# A minibinder for a CARD domain-containing protein from Patella caerulea

Target, the CARD domain-containing protein: MAEPLNPGNLLKHVVILTKHSGCLRTTLADQIESVARNLHERFVVKDYQLEDILEKAKSKPEDGVSHLIDIMKRSQEHFDEFIQCLNDMGYTGLVEKLTGMYMY

Starting binder: SLLRKKNEEMIDFFLDAKDKAKSLEEFKKKSNKYKEEERKEIKDPKIWKIVKEAQEQLREILTPELEEKLKEENN

Folding the sequences together gives this model.
């Protein structure tokens, strides 16, 4: 459920992504292509965004994750889908860190 | 809702401005211009208060990221 709209909630997903960017980069680097393709299949990232993530990941996988993080900052709804995608892929410890709750 | 959509538009603009800015001054100038234009469009003072505070918070979040990016580009 979406939280009430106020200054603190409008950017909550941006704050979370920024705070945990290091953990996200190291944890997801090895699987960046799989994560990005999963998000693309869920219509969370567009064709050109997937291409950009994968291009950056060729040089340095963590840079691909950084680009993915920037994309997720753009929309709370896409961030929520990102969380669900990570949970479905088995990143439950990471999801708990990002949301403050354990998800099955 | 209209507020959530405006918030997403703001985030898109600020992230793009951060990615393209060659200096902190350029980023500050673009973000200040965006703020001035939105002030003219938003008439509801409760809505404006929320949007203004979000813009200020977003600038505070993105400024260190731009500083780090500019540092890496110079090295």
């Amino acid at each position: 459920m979406a939280e009430p709209l106020n200054p603190g909630n409008l950017l909550k997903h941006v704050v979370i992504l920024t705070k945990h960017s290091g953990c996200l980069r190291t944890t997801l680097a090895d699987q960046i292509e799989s994560v990005a393709r999963n998000l693309h299949e869920r219509f969370v990232v567009k064709d050109y965004q997937l291409e950009d993530i994968l291009e950056k990941a060729k040089s340095k996988p963590e840079d691909g994750v950084s680009h993915l993080i920037d994309i997720m900052k753009r929309s709370q709804e896409h961030f929520d889908e990102f969380i669900q995608c990570l949970n479905d892929m088995g990143y439950t410890g990471l999801v708990e860190k990002l949301t403050g709750m354990y998800m099955y | 809702s209209l507020l959530r959509k405006k918030n997403e538009e703001m985030i898109d603009f600020f992230l793009d401005a951060k990615d393209k800015a060659k200096s902190l001054e350029e980023f500050k100038k673009k973000s200040n211009k965006y703020k001035e234009e939105e002030r003219k469009e938003i008439k509801d003072p409760k809505i404006w208060k929320i949007v203004k505070e979000a813009q200020e918070q977003l600038r505070e979040i993105l400024t260190p990221e731009l500083e780090e990016k500019l540092k890496e580009e110079n090295n």

All structures and binding effects described here are computed predictions, not measurements.

## The binder's first and third helices

Q: What does E8->L + K18->R, both in helix 1, do to the starting design?

A: It ranks about the same, so the start remains the current lead. Binder E8 hydrogen-bonds to target S75, whereas leucine cannot and only grazes target R74, Q76 and E77. Arginine at 18 keeps lysine's salt bridge to target D70 but lies near the positive target K73. Binder D16 also pairs with target R74, and binder L58 meets target L11, so gains may offset losses.

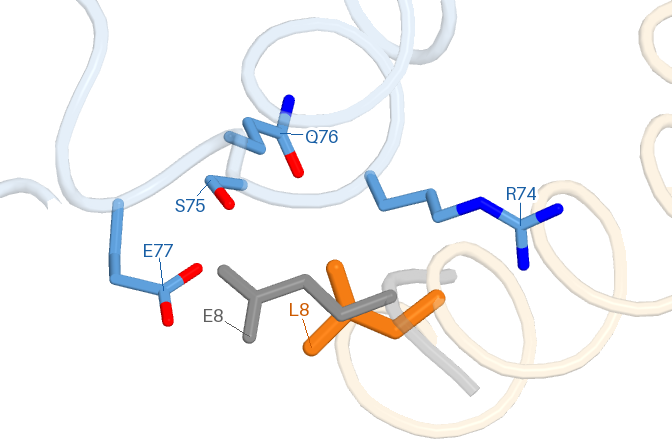
E8->L beside target R74, S75, Q76 and E77, with the old side chain gray, the new one orange and target residues blue. In every panel, a dashed line is a polar contact in that particular model; only those that persist from model to model count as bonds in the text.

Q: How does L3->V + A54->F fare?

A: This design comes out behind in the prediction. Binder L3, in helix 1, spans target L5 and L10, but the shorter valine reaches only L5. In helix 3, phenylalanine at 54 lies against target P7 and L10, where alanine met target L11. Lost reach or awkward bulk could each be responsible.

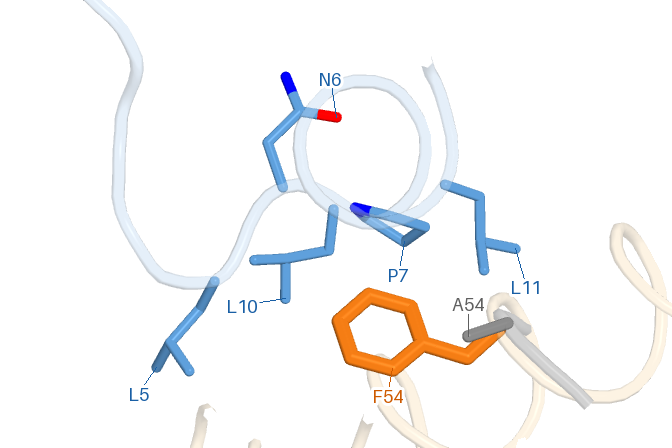
A54->F with target L5, N6, P7, L10 and L11.

Q: What about I11->E + L15->F, a turn apart in helix 1?

A: The model finds this design far less likely to bind. In the current lead, binder I11 rests against target L11 and binder L15 against target K73. The variant cannot be placed reliably, so its contacts are unknown. Burying a charge beside a leucine is a plausible cost, though the phenylalanine may contribute.

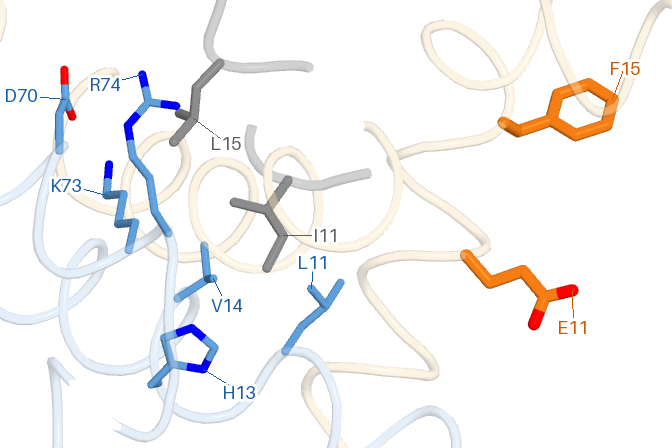
I11->E + L15->F overlaid on the current lead's pose, near target L11, V14, K73 and R74.

Q: And if L15->F is paired with L3->M?

A: The design ranks worse. Phenylalanine at 15 keeps the contact with target K73 and adds R74, while methionine at 3, like valine, holds target L5 but loses L10. Binder E8 shifts its hydrogen bond from target S75 to Q76. The repeated loss of L10 suggests that leucine's shape suits position 3. This milder setback also casts suspicion on the glutamate at 11 in the previous design.

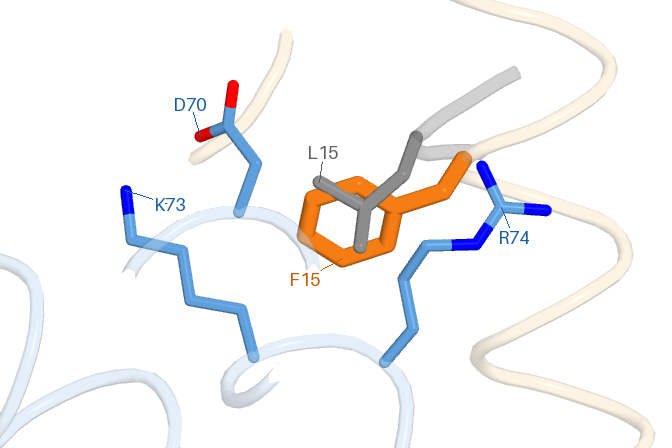
L15->F beside target D70, K73 and R74.

## Charged side chains near target P7 and R74

Q: What follows from R4->T + E53->K?

A: Predicted affinity hardly moves, and the current lead stays. Binder R4, in helix 1, only brushes target E3 in this pose, and threonine finds no lasting partner. In helix 3, lysine at 53 leans on target P7 as glutamate did. That contact probably uses the side chain's carbon stem, making the charge at its tip less important.

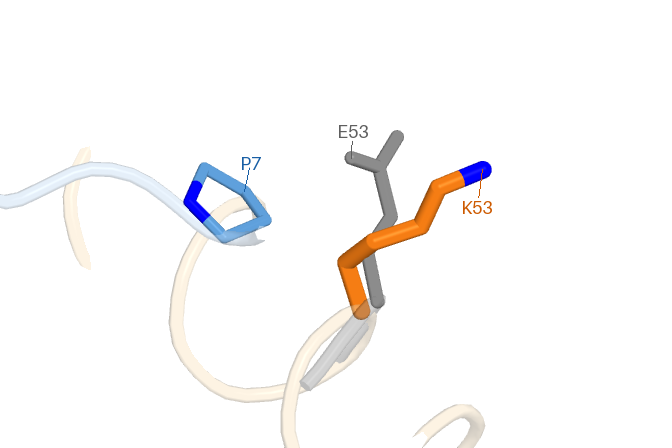
E53->K next to target P7.

Q: Where does K5->R + D12->S, in helix 1, leave the design?

A: It comes out ahead in the prediction and becomes the current lead. Neither residue at 5 holds a steady target contact. Serine at 12 replaces aspartate's salt bridge to target R74 with a hydrogen bond, and binder D16 takes up a salt bridge to that arginine. This arrangement may suit R74, but the gain cannot be assigned to one swap.

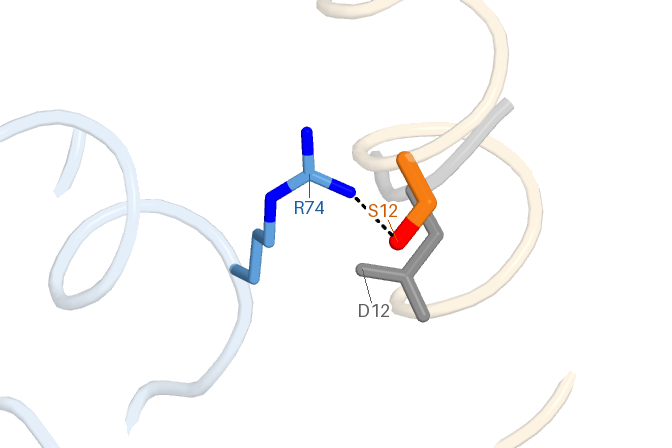
D12->S facing target R74.

## Helix 3 and the target surface from P7 to T18

Q: What is the effect of I42->F + A54->G?

A: The pair is expected to reduce affinity. Binder position 42 sits in a loop and has no stable target contact with either residue. Alanine at 54 lightly touches target L10 and L11 in the current lead, and glycine lightly touches P7 and L11. The contacts explain little here. Glycine may weaken helix 3, or phenylalanine may disturb the binder's fold.

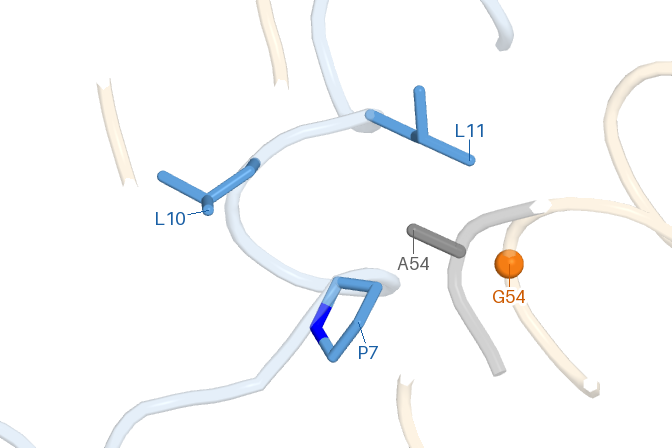
A54->G with target P7, L10 and L11.

Q: How does A54->Y + I61->V, both in helix 3, compare?

A: It ranks below the current lead. Tyrosine at 54 goes well beyond alanine's light touch, hydrogen-bonding to the backbone of target G8, N9 and L10 and pressing against N9, L10 and L11. Valine at 61 keeps target T18 but loses isoleucine's contact with V14. Added contacts do not guarantee a better prediction: the ring may crowd the site, or the lost V14 contact may outweigh them.

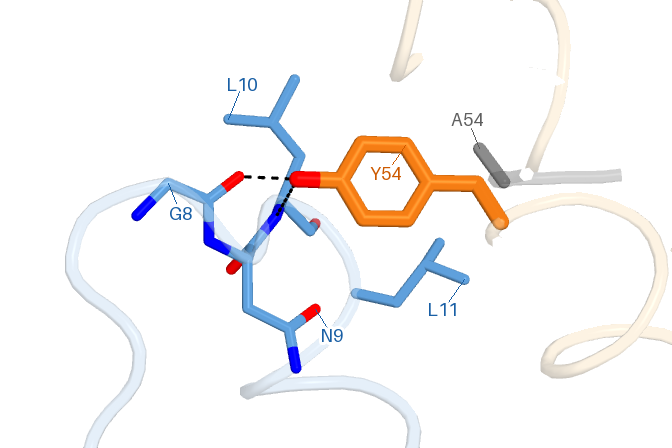
A54->Y beside target G8, N9, L10 and L11.

Q: What happens with N7->A + Q57->I?

A: This design is more likely to bind, by the model, and takes over as the current lead. Alanine at 7, in helix 1, gives up asparagine's hydrogen bond to the backbone of target L10 but still touches that residue. Isoleucine at 57, in helix 3, covers target P7 as well as L11, which glutamine already met. Binder I11 gains target V14 and binder A54 settles against target L11, though binder I61 loses target T18. Together, the swaps probably match this nonpolar patch better than the two amides did.

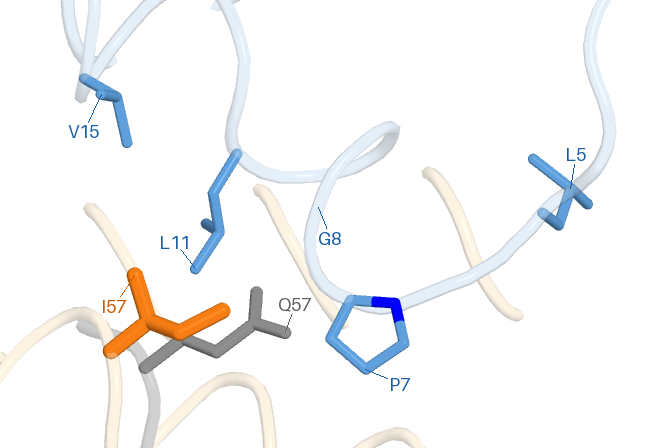
Q57->I among target L5, P7, G8, L11 and V15.

Q: How does the model judge E53->D + E65->M, also in helix 3?

A: It predicts reduced affinity. Aspartate at 53 still meets target P7. Binder E65 hydrogen-bonds to target T18 and forms a salt bridge with K73, despite the nearby negative D70, whereas methionine only skims all three. Losing those polar links is the likelier cause.

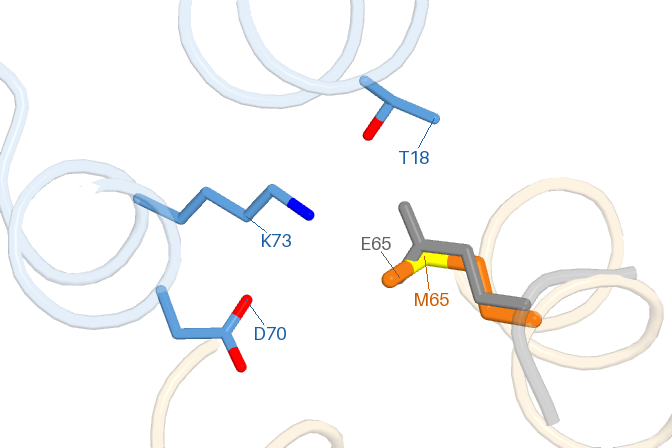
E65->M near target T18, D70 and K73.

## Along helix 1 and around it

Q: What comes of K18->R + Q55->A?

A: The design ranks better and is now the current lead. Arginine at 18 again keeps the salt bridge to target D70 while approaching K73, and binder E65 no longer sits close to the like-charged D70. Position 55, in helix 3, has no lasting target contact either way, though alanine may steady the helix. K18->R brought no net gain alongside E8->L, so the credit stays with the pair.

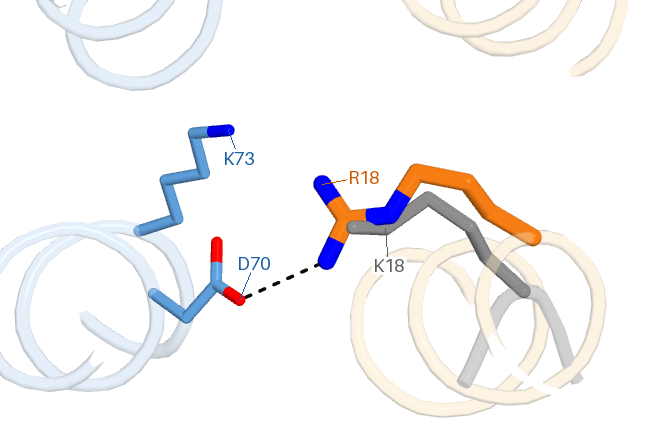
K18->R with target D70 and K73.

Q: What does L3->A + R4->S do at the start of helix 1?

A: This design falls far behind in the prediction. In the current lead, binder L3 covers target L5 and L10. Binder R4 now hydrogen-bonds to the backbone of target L10 and lies along L10 and Q76. Neither small replacement keeps a steady contact, so this end of the helix probably loses its anchor. R4 was hardly engaged when R4->T was tolerated, which shows how a position's role can change with the design around it.

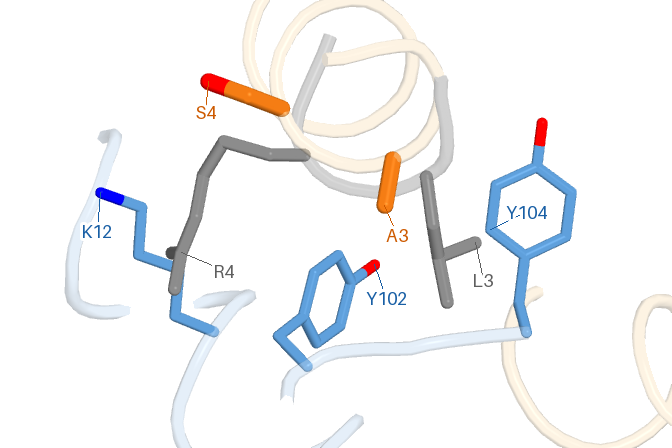
L3->A + R4->S, with the old binder overlaid on the new pose and target K12, Y102 and Y104 drawn.

Q: What about E8->D + V51->I?

A: The ranking is essentially unchanged, and the swaps are not kept. Aspartate at 8 touches target S75 as glutamate does, and position 51, in helix 3, has no steady target partner before or after. Binder A54 gains target P7 while binder I61 loses target V15, perhaps an even trade.

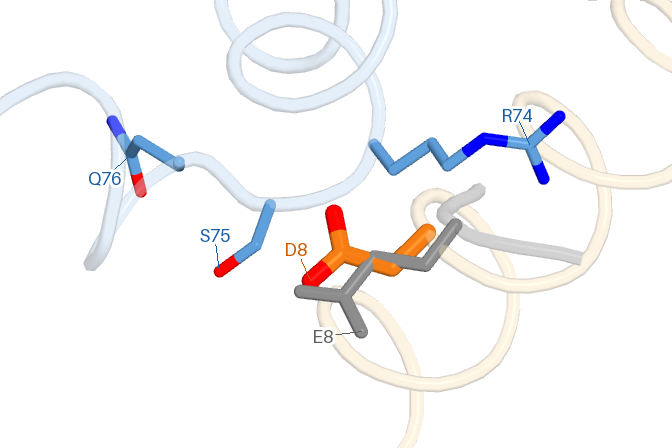
E8->D beside target R74, S75 and Q76.

Q: And E8->D + R39->E?

A: It comes out level with the current lead, which stays. Here aspartate at 8 only grazes target R74, S75 and Q76, loosening glutamate's contact with S75. Position 39, in helix 2, holds no target contact with either charge. Together with E8->L, this suggests that position 8 is permissive.

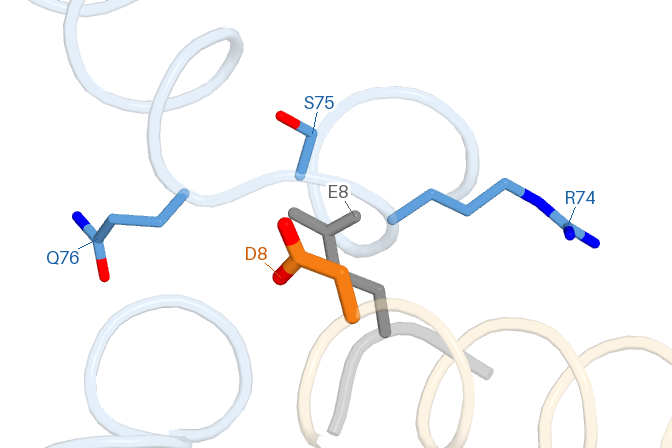
E8->D, from the design with R39->E, near target R74, S75 and Q76.

Q: How does R4->Y + L15->R fare?

A: It is expected to reduce affinity sharply. The swaps replace binder R4, which engages target L10 and Q76, and binder L15, which lies along target K73 and R74. No trustworthy pose emerges, so any explanation is tentative. Tyrosine may fail to reproduce arginine's backbone hydrogen bond, and arginine at 15 would face two positive side chains.

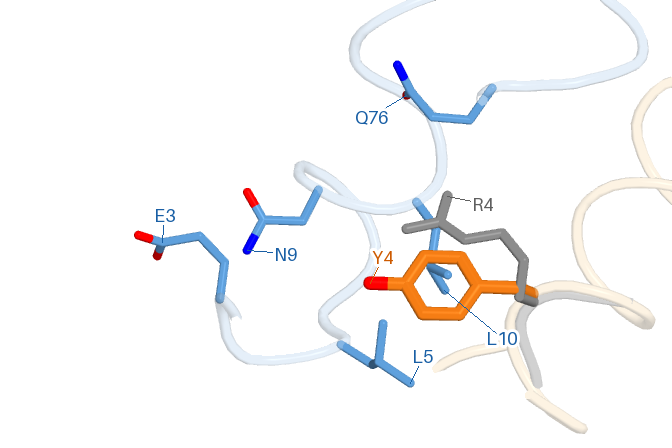
R4->Y overlaid on the current lead's pose, near target E3, L5, N9, L10 and Q76.

Q: What does I11->V + S12->D change?

A: Predicted binding stays about the same, and the current lead is retained. Valine at 11 touches target K73 in place of isoleucine's L11 and V14. Aspartate at 12 lies against target R74 and turns serine's hydrogen bond back into a salt bridge. The effects may cancel, or both may be small, so serine is not clearly superior.

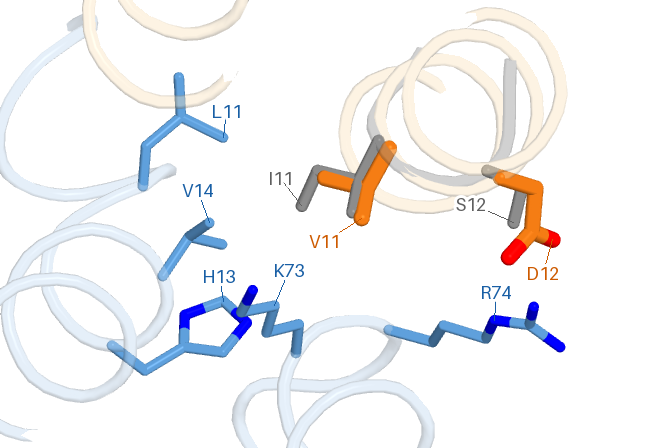
I11->V + S12->D with target L11, H13, V14, K73 and R74.

## The whole interface

The best design carries K5->R + N7->A + D12->S + K18->R + Q55->A + Q57->I. It ranks far better than the start, and its interface is predicted with confidence.

Final binder: SLLRRKAEEMISFFLDARDKAKSLEEFKKKSNKYKEEERKEIKDPKIWKIVKEAAEILREILTPELEEKLKEENN

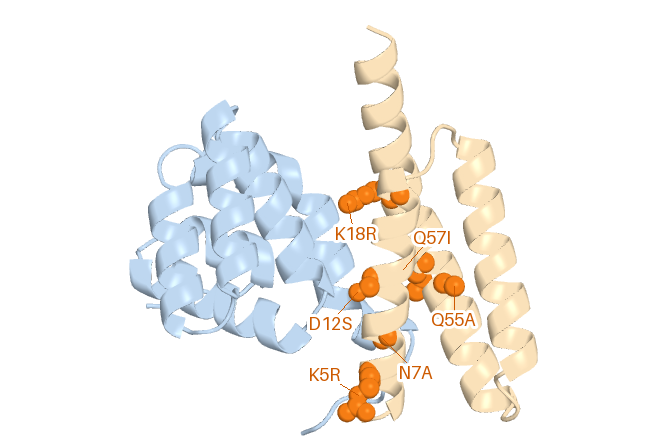
The final complex, with the target pale blue, the binder pale orange and side chains that differ from the start as orange spheres.

The predictions favor nonpolar cover for target L5, P7, L10, L11, V14 and V15. The binder supplies it with L3, A7 and I11 in helix 1, and I50, A54, I57, L58 and I61 in helix 3. Binder R4 adds a long side chain that can hydrogen-bond to the backbone of target L10.

On the target's charged side, they favor leucine at binder 15 along K73 and R74, and serine or aspartate at 12 for R74. A positive residue at binder 18 pairs with target D70, and glutamate at 65 with target K73. Binder positions 8 and 53 appear more forgiving.

The changes to avoid were all tried in pairs, so each is a caution. The predictions disfavor replacing binder L3, removing R4 once it is engaged, a negative charge at 11, a positive charge at 15, glycine or an aromatic ring at 54, and a nonpolar residue at 65.